Q: The target is a PadR N-terminal domain-containing transcription regulator, possibly just one domain of it: MTEAGPLHDLTAFQRDLLVVTAKNDGAKGLRLKAELEDLYGEEVNHGRLYPNLDTLVQKGLISKSERDKRTNEYRVTARGRRELSHHIRWLIAADDEVEA

The starting binder is a nanobody, numbered sequentially like the target: QVKLEESGGGLVQAGRSLRLSCAASEHPSNNYILGWFRQAPGKERESVAVIIWNGGFTSYADSVKGRFTISRDNAKKTLYLQMNSLKPEDTAVYYCAALDLGRRLRTSWGQGTQVTVSS

Co-folded model of the target and the binder:
Amino acid sequence: MTEAGPLHDLTAFQRDLLVVTAKNDGAKGLRLKAELEDLYGEEVNHGRLYPNLDTLVQKGLISKSERDKRTNEYRVTARGRRELSHHIRWLIAADDEVEA
Amino acid sequence: QVKLEESGGGLVQAGRSLRLSCAASEHPSNNYILGWFRQAPGKERESVAVIIWNGGFTSYADSVKGRFTISRDNAKKTLYLQMNSLKPEDTAVYYCAALDLGRRLRTSWGQGTQVTVSS
Repeated sequence: MTEAGPLHDLTAFQRDLLVVTAKNDGAKGLRLKAELEDLYGEEVNHGRLYPNLDTLVQKGLISKSERDKRTNEYRVTARGRRELSHHIRWLIAADDEVEA
Repeated sequence: QVKLEESGGGLVQAGRSLRLSCAASEHPSNNYILGWFRQAPGKERESVAVIIWNGGFTSYADSVKGRFTISRDNAKKTLYLQMNSLKPEDTAVYYCAALDLGRRLRTSWGQGTQVTVSS
């Protein structure tokens, strides 16, 4: 009864980044950075942001496309959206079986 | 723990619309997952629609996509489900649910509201 999906090994930062990307489909990295900073109430380092975006791309959860030579845009893949939705539904439902 | 109370259910004719409301006892934080679930007699409870953070991410079950819309009003601390083009297979008890991801608390569930769609 293992329901470990591809989101199971994401850090909290990576999960938040996936959600922010889903909210801002097609956004540039700077927009995603600003959205995360709004969520956290603190600055998000460029050196933290982009490697984590690349990790999400490598895992097939988001896609990166070139807008021009210096700018990329990011979209949640169909798989990424489905896996995020499944994970969220699982989180809500799992608490129904509290070990009390 | 937030308390949730659904309203707006009832008997409606197929093809008509209904709007469900879910009032929350306190304002959800930015890390809340909110959703509507439904359970028909003899079936497992299923997710209908979910929404995260200020409405930034929404997702719908395939069976309701294009017909149902989830939304929230933060000022009123209320979650909505607009159900258009209702079908008999939408008949179920509808529950709202909330989970605070940041505090890892148990999911809060409402008592449910019955929606019955006649053909």

Where does it sit?

A: It lies against target helices, covering hydrophobic Val19, Ile88, Leu91 and Ile92, alongside polar Ser85 and Arg89. All structures and outcomes here are computed predictions, not measurements.

Q: What do p.Leu99Ile and p.Thr107Glu do in CDR3?

A: The mutant scores below the starting design. Originally both positions touch target Ile92, and Thr107 hydrogen-bonds to its backbone. A carboxylate may suit that greasy spot poorly, but the mutant has no reliable placement to confirm this.

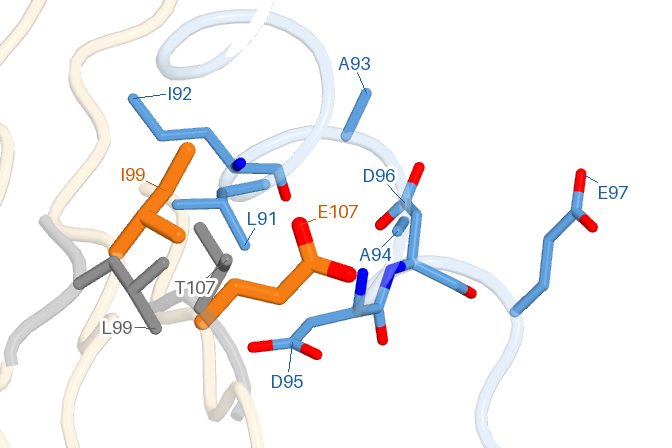
Swaps p.Thr107Glu and p.Leu99Ile are overlaid on the earlier pose near target Leu91 and Ile92, with old side chains gray, new ones orange and target residues blue. Each close-up shows one of several predicted models, with close polar atoms joined by dashes; only those that persist from model to model count as bonds in the text.

Q: What about p.Asn30Lys in CDR1, p.Trp53Ile and p.Gly56Arg in CDR2, and p.Arg106Tyr in CDR3?

A: The predicted effect is negative, so the starting design stays. Its Trp53 rests on target Val19 and Leu39, while the other positions only graze the surface. The mutant's pose is uncertain, and no single swap can be blamed.

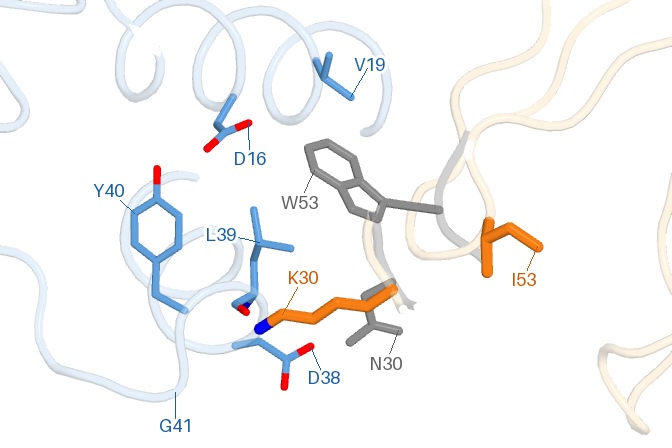
Swaps p.Asn30Lys and p.Trp53Ile are overlaid on the earlier pose near target Val19 and Leu39.

Q: And p.Asn54Tyr in CDR2 with p.Thr107Pro?

A: The modelled interaction gets stronger, making this the current lead. Pro107 gives up threonine's hydrogen bond but packs against target Ile92 and Asp95, perhaps stiffening the loop. Tyr54 brushes target Lys23, and binder Asn30 gains hydrogen bonds to target Lys23 and Glu35.

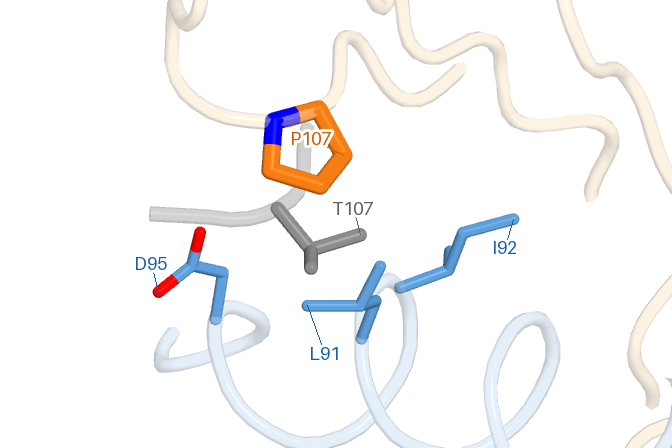
Swap p.Thr107Pro is shown with target Ile92 and Asp95.

Q: How about p.Gly56Ala with p.Gly102Phe in CDR3?

A: This scores below the current lead. Phe102 reaches target Asp16 and Leu39, and Ala56 skims target Lys23 and Arg81. However, binder Asn30 loses its bonds to target Lys23 and Glu35, which may outweigh the added packing.

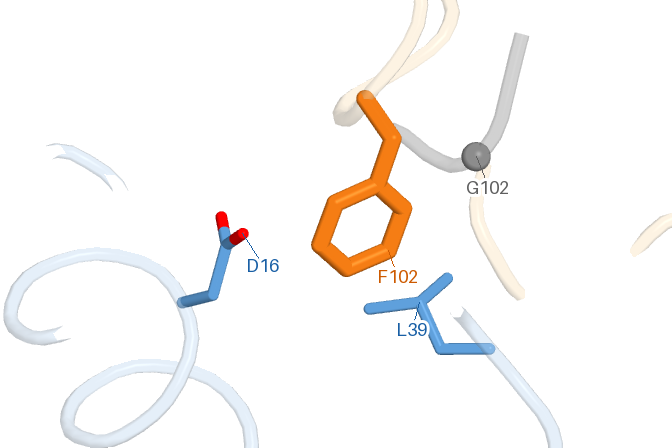
Swap p.Gly102Phe is shown with target Asp16 and Leu39.

Q: What happens with p.Pro28Leu and p.Asn30Ser in CDR1?

A: The pair is predicted to be beneficial and is kept. Position 28 has no lasting contact before or after. Ser30 retains only the backbone hydrogen bond to target Lys23, while binder Ile33 regains target Ile92. These contacts do not clearly explain the gain.

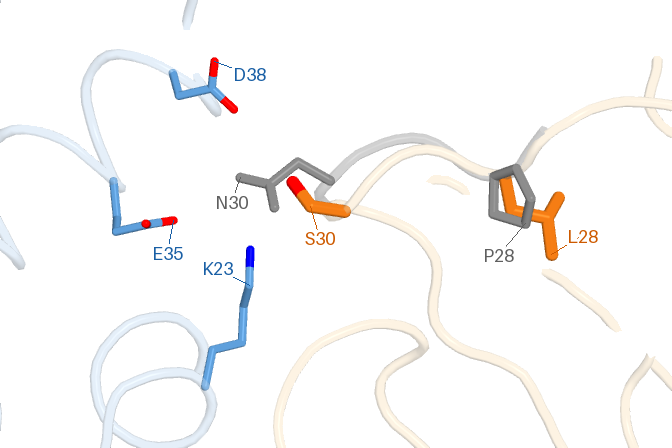
Swaps p.Asn30Ser and p.Pro28Leu are shown with target Lys23, Glu35 and Asp38.

Q: And p.Gly56Ala with p.Leu101Met in CDR3?

A: The predicted effect is strongly negative. In the current lead, Leu101 lies on target Val19 and Gly56 has no stable contact. The mutant cannot be placed reliably, leaving the cause unclear.

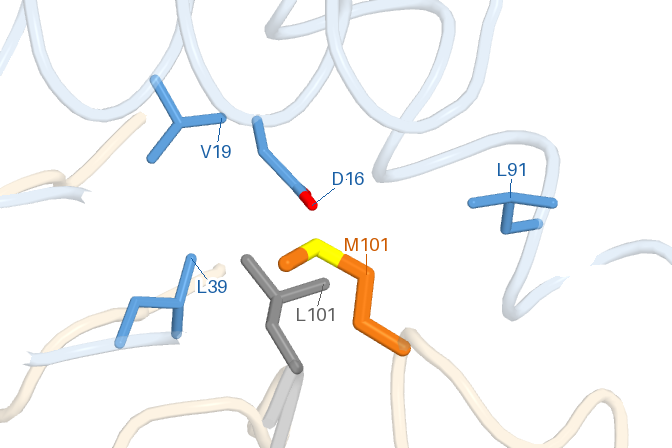
Swap p.Leu101Met is shown with target Val19 and Leu91.

Q: What of p.Ile33Ala in CDR1, p.Ile52Leu in CDR2 and p.Leu99Val?

A: This mutant scores above the current lead and replaces it. Ala33 keeps target Ile88 but releases Leu91 and Ile92. Leu52 trades target Ile88 for Ala22, and Val99 moves from target Leu91 to Ile92. Smaller side chains may make room for binder Leu101, which now reaches target Ile88.

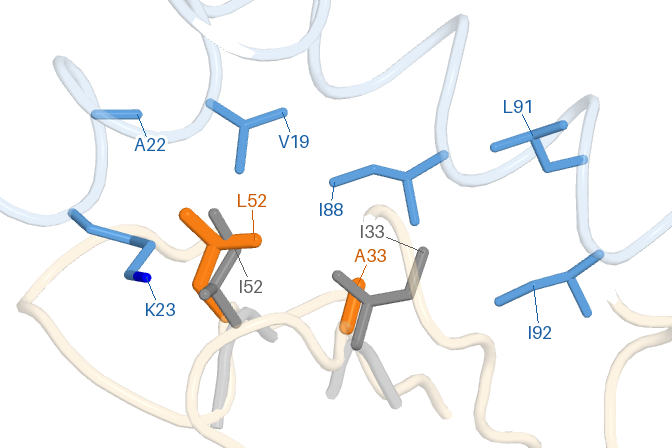
Swaps p.Ile52Leu and p.Ile33Ala are shown with target Ala22, Lys23 and Ile88.

Q: How do p.Val50Leu and p.Ser59Arg in CDR2 fare with p.Leu101Ile?

A: The modelled interaction gets weaker. Arg59 loses serine's hydrogen bonds to target Ser85 and Arg89, and lies against target Arg82, where like charges may repel. Leu50 exchanges target Arg89 for Ser85, and Ile101 loses target Ile88.

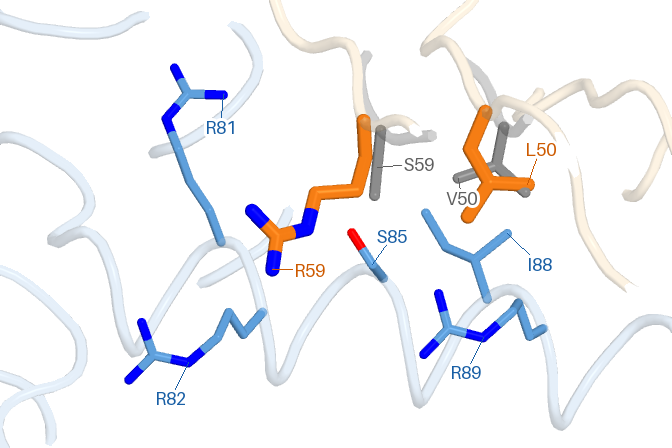
Swaps p.Ser59Arg and p.Val50Leu are shown with target Arg82, Ser85 and Arg89.

Q: And p.Ser30Tyr with p.Gly55Ala in CDR2?

A: They are predicted to be strongly deleterious. Both new side chains press on target Lys23, and Tyr30 trades serine's side-chain bond there for one to target Glu35. Binder Leu52 and Phe57 lose target Ala22 and Ser85 respectively, so added bulk may displace CDR2.

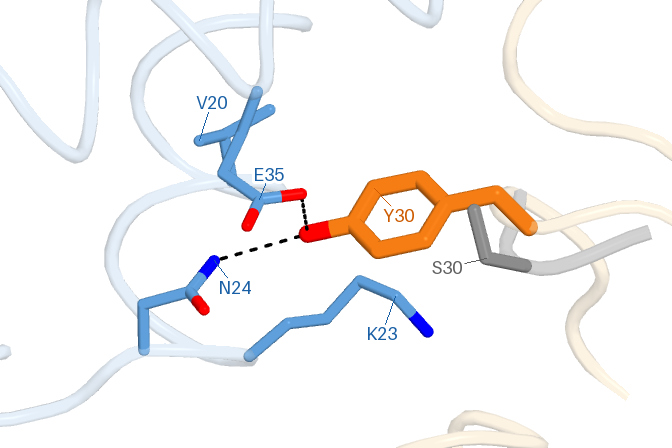
Swap p.Ser30Tyr is shown with target Lys23 and Glu35.

Q: What about p.Ala33Tyr with p.Arg104Glu in CDR3?

A: The mutant scores far below the current lead and has no dependable pose. Ala33 sits against target Ile88, where tyrosine may not fit. Arg104 only grazes target Ala12, but its charge reversal could also matter.

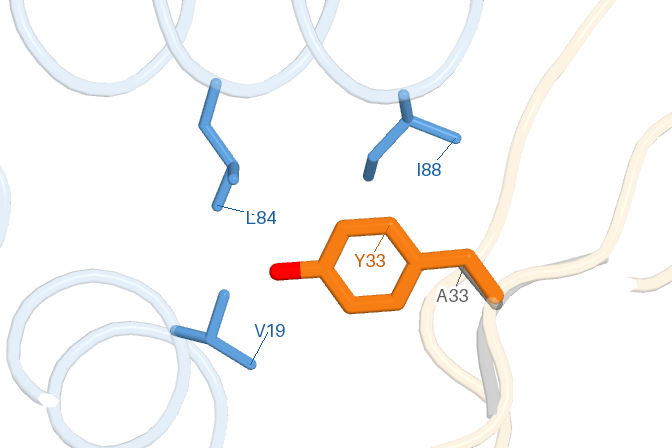
Swap p.Ala33Tyr is overlaid on the earlier pose near target Val19, Leu84 and Ile88.

Q: What if p.Tyr54Gly, p.Gly56Ala, p.Leu101Met and p.Gly102Phe come together?

A: The predicted effect is positive, and all four carry forward. Flexible Met101 adds target Leu91 to Val19 and Ile88. Phe102 spreads over target Asp16, Val19, Val20 and Leu39, where glycine offered almost nothing. Positions 54 and 56 still make little or no contact. Better hydrophobic coverage is a plausible cause, but three of these swaps appear in earlier losing mutants, so context seems to matter.

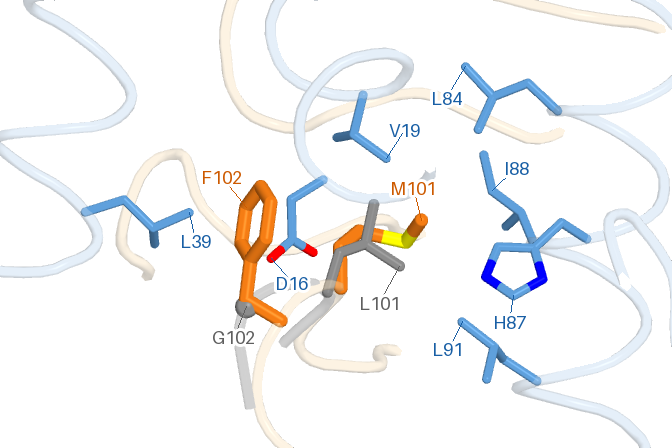
Swaps p.Leu101Met and p.Gly102Phe are shown with target Val19, Leu39, Ile88 and Leu91.

Q: And p.Phe57Ile in CDR2 with p.Phe102Ile?

A: These are predicted to be deleterious. Ile57 keeps target Arg81 and Leu84, but Ile102 loses target Val20, and binder Ser30 and Thr58 lose backbone hydrogen bonds. Flat rings may fill these surfaces better than branched chains.

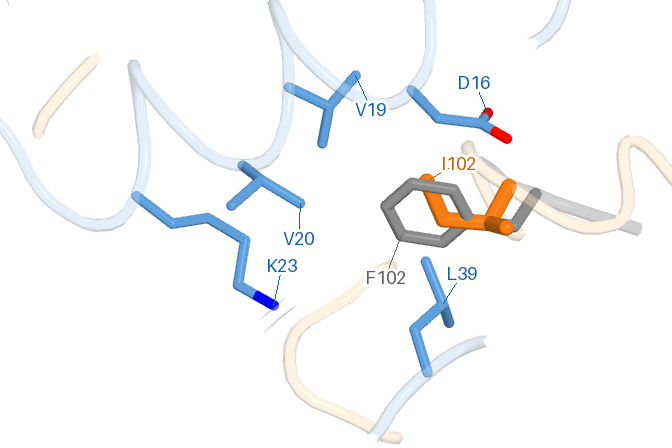
Swap p.Phe102Ile is shown with target Val19, Val20 and Leu39.

Q: What follows from p.Ser30Asp, p.Gly55Asn, p.Arg106Gln and p.Pro107Gln?

A: The modelled interaction weakens. Asp30 loses serine's bonds to target Lys23, and Gln106 loses the salt bridge to target Asp95. Asn55 and Gln107 hydrogen-bond to the target backbone, apparently too little to offset those losses and proline's packing.

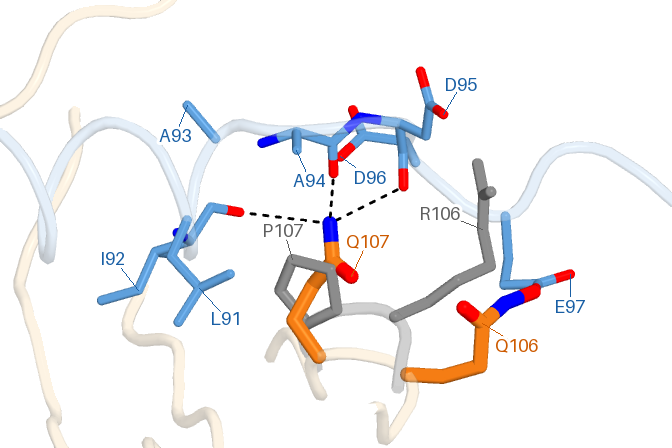
Swaps p.Pro107Gln and p.Arg106Gln are shown with target Ile92 and Asp95.

Q: How about p.Leu52Arg and p.Phe57Trp?

A: The predicted effect is strongly negative. Leu52 normally touches target Ala22, and Phe57 touches target Arg81 and Leu84. Extra bulk and positive charge may fit badly there, though the mutant's placement is too uncertain to tell.

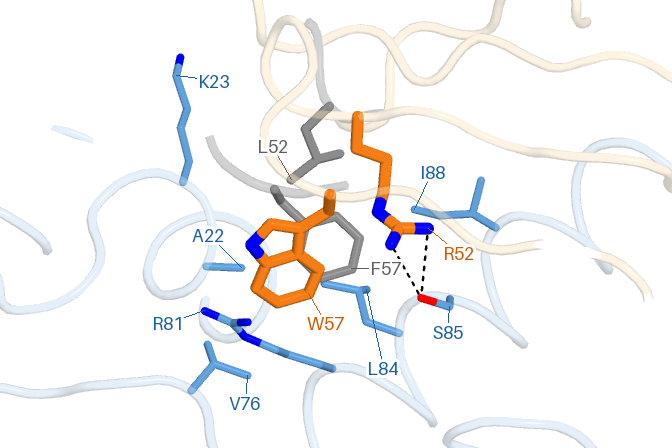
Swaps p.Phe57Trp and p.Leu52Arg are shown with target Ala22, Arg81 and Leu84.

Q: And p.Gly55Ser with p.Ser59Asp?

A: The pair is predicted to be neutral and is not kept. Ser55 makes fuller contact with target Lys23, while Asp59 preserves the bond to target Ser85 and adds a salt bridge to Arg89. The cost of stripping water from a charge may cancel that gain.

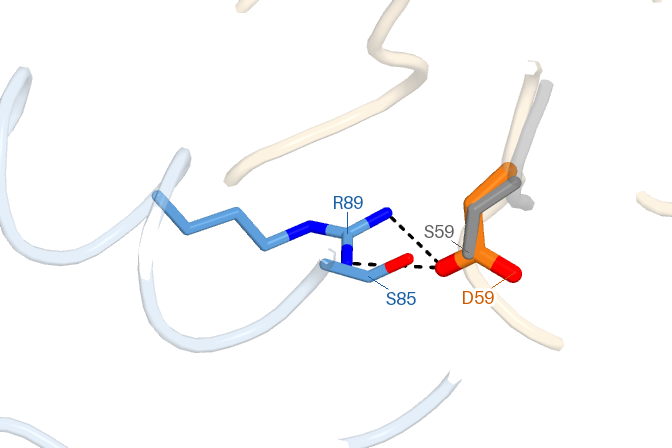
Swap p.Ser59Asp is shown with target Ser85 and Arg89.

Q: What do p.Val50Glu and p.Trp53Gly do?

A: The modelled interaction gets stronger, giving a new current lead. Glu50 retains valine's contact with target Ile88, while its carboxylate hydrogen-bonds to Ser85 and pairs with Arg89 on that helix. Trp53 has no stable contact by now, so removing it may cost little, and Gly53 brushes target Lys23. Neither swap is tested alone.

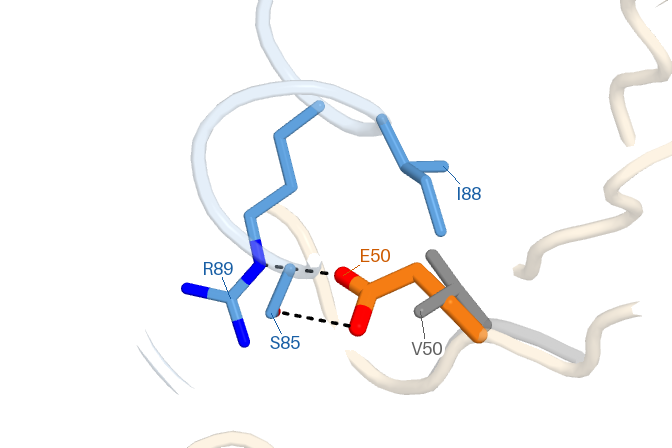
Swap p.Val50Glu is shown with target Ser85, Ile88 and Arg89.

Q: And p.Ser30Trp with p.Gly53Tyr?

A: This scores far below the current lead. Both new residues bond to target Lys23 through their backbones, and Trp30 leans on target Lys23 and Leu39. Yet the bonds from binder Ser30's side chain and Asn31 to that lysine vanish, and binder Leu52 leaves target Val19, suggesting crowding.

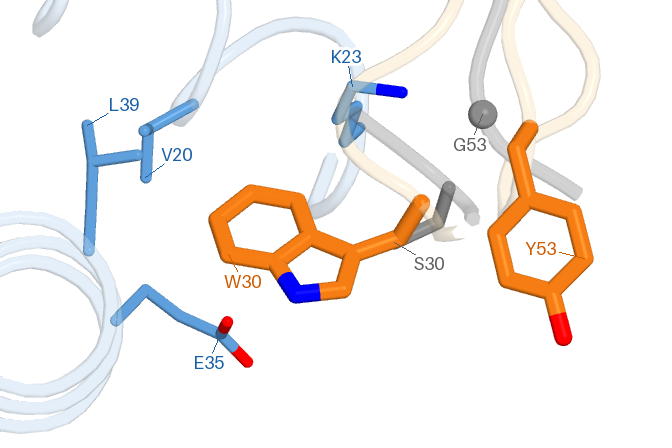
Swaps p.Ser30Trp and p.Gly53Tyr are shown with target Lys23 and Leu39.

Q: Which design is best overall?

A: The one that acquires p.Val50Glu and p.Trp53Gly scores far above the start, with a confidently predicted interface: QVKLEESGGGLVQAGRSLRLSCAASEHLSSNYALGWFRQAPGKERESVAEILGGGAFTSYADSVKGRFTISRDNAKKTLYLQMNSLKPEDTAVYYCAAVDMFRRLRPSWGQGTQVTVSS

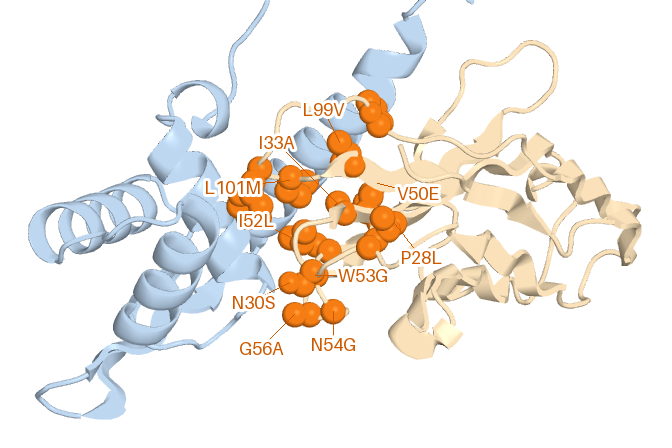
The final complex shows the target in pale blue and the binder in pale orange, with side chains that differ from the start as orange spheres.

Q: So what does this target want from a binder?

A: The predictions favor hydrophobic cover for target Ile88, Leu91 and Ile92, supplied by compact Ala33, Val99 and Pro107, flexible Met101, and framework Phe37 and Trp109. They favor phenylalanine at binder 102, over target Val19, Val20 and Leu39, and at binder 57, against target Arg81 and Leu84.

Around that core, they favor complementary polar groups: binder Glu50 for target Arg89 and Ser85, serine or aspartate at binder 59 for the same patch, binder Arg106 for target Asp95, and binder Ser30 and Asn31 for target Lys23.

They disfavor mutants with large aromatics at binder 30 or 33, arginine at 52 or 59, or glutamate or glutamine at 107. Because the swaps all come in groups, each single-position preference remains an inference.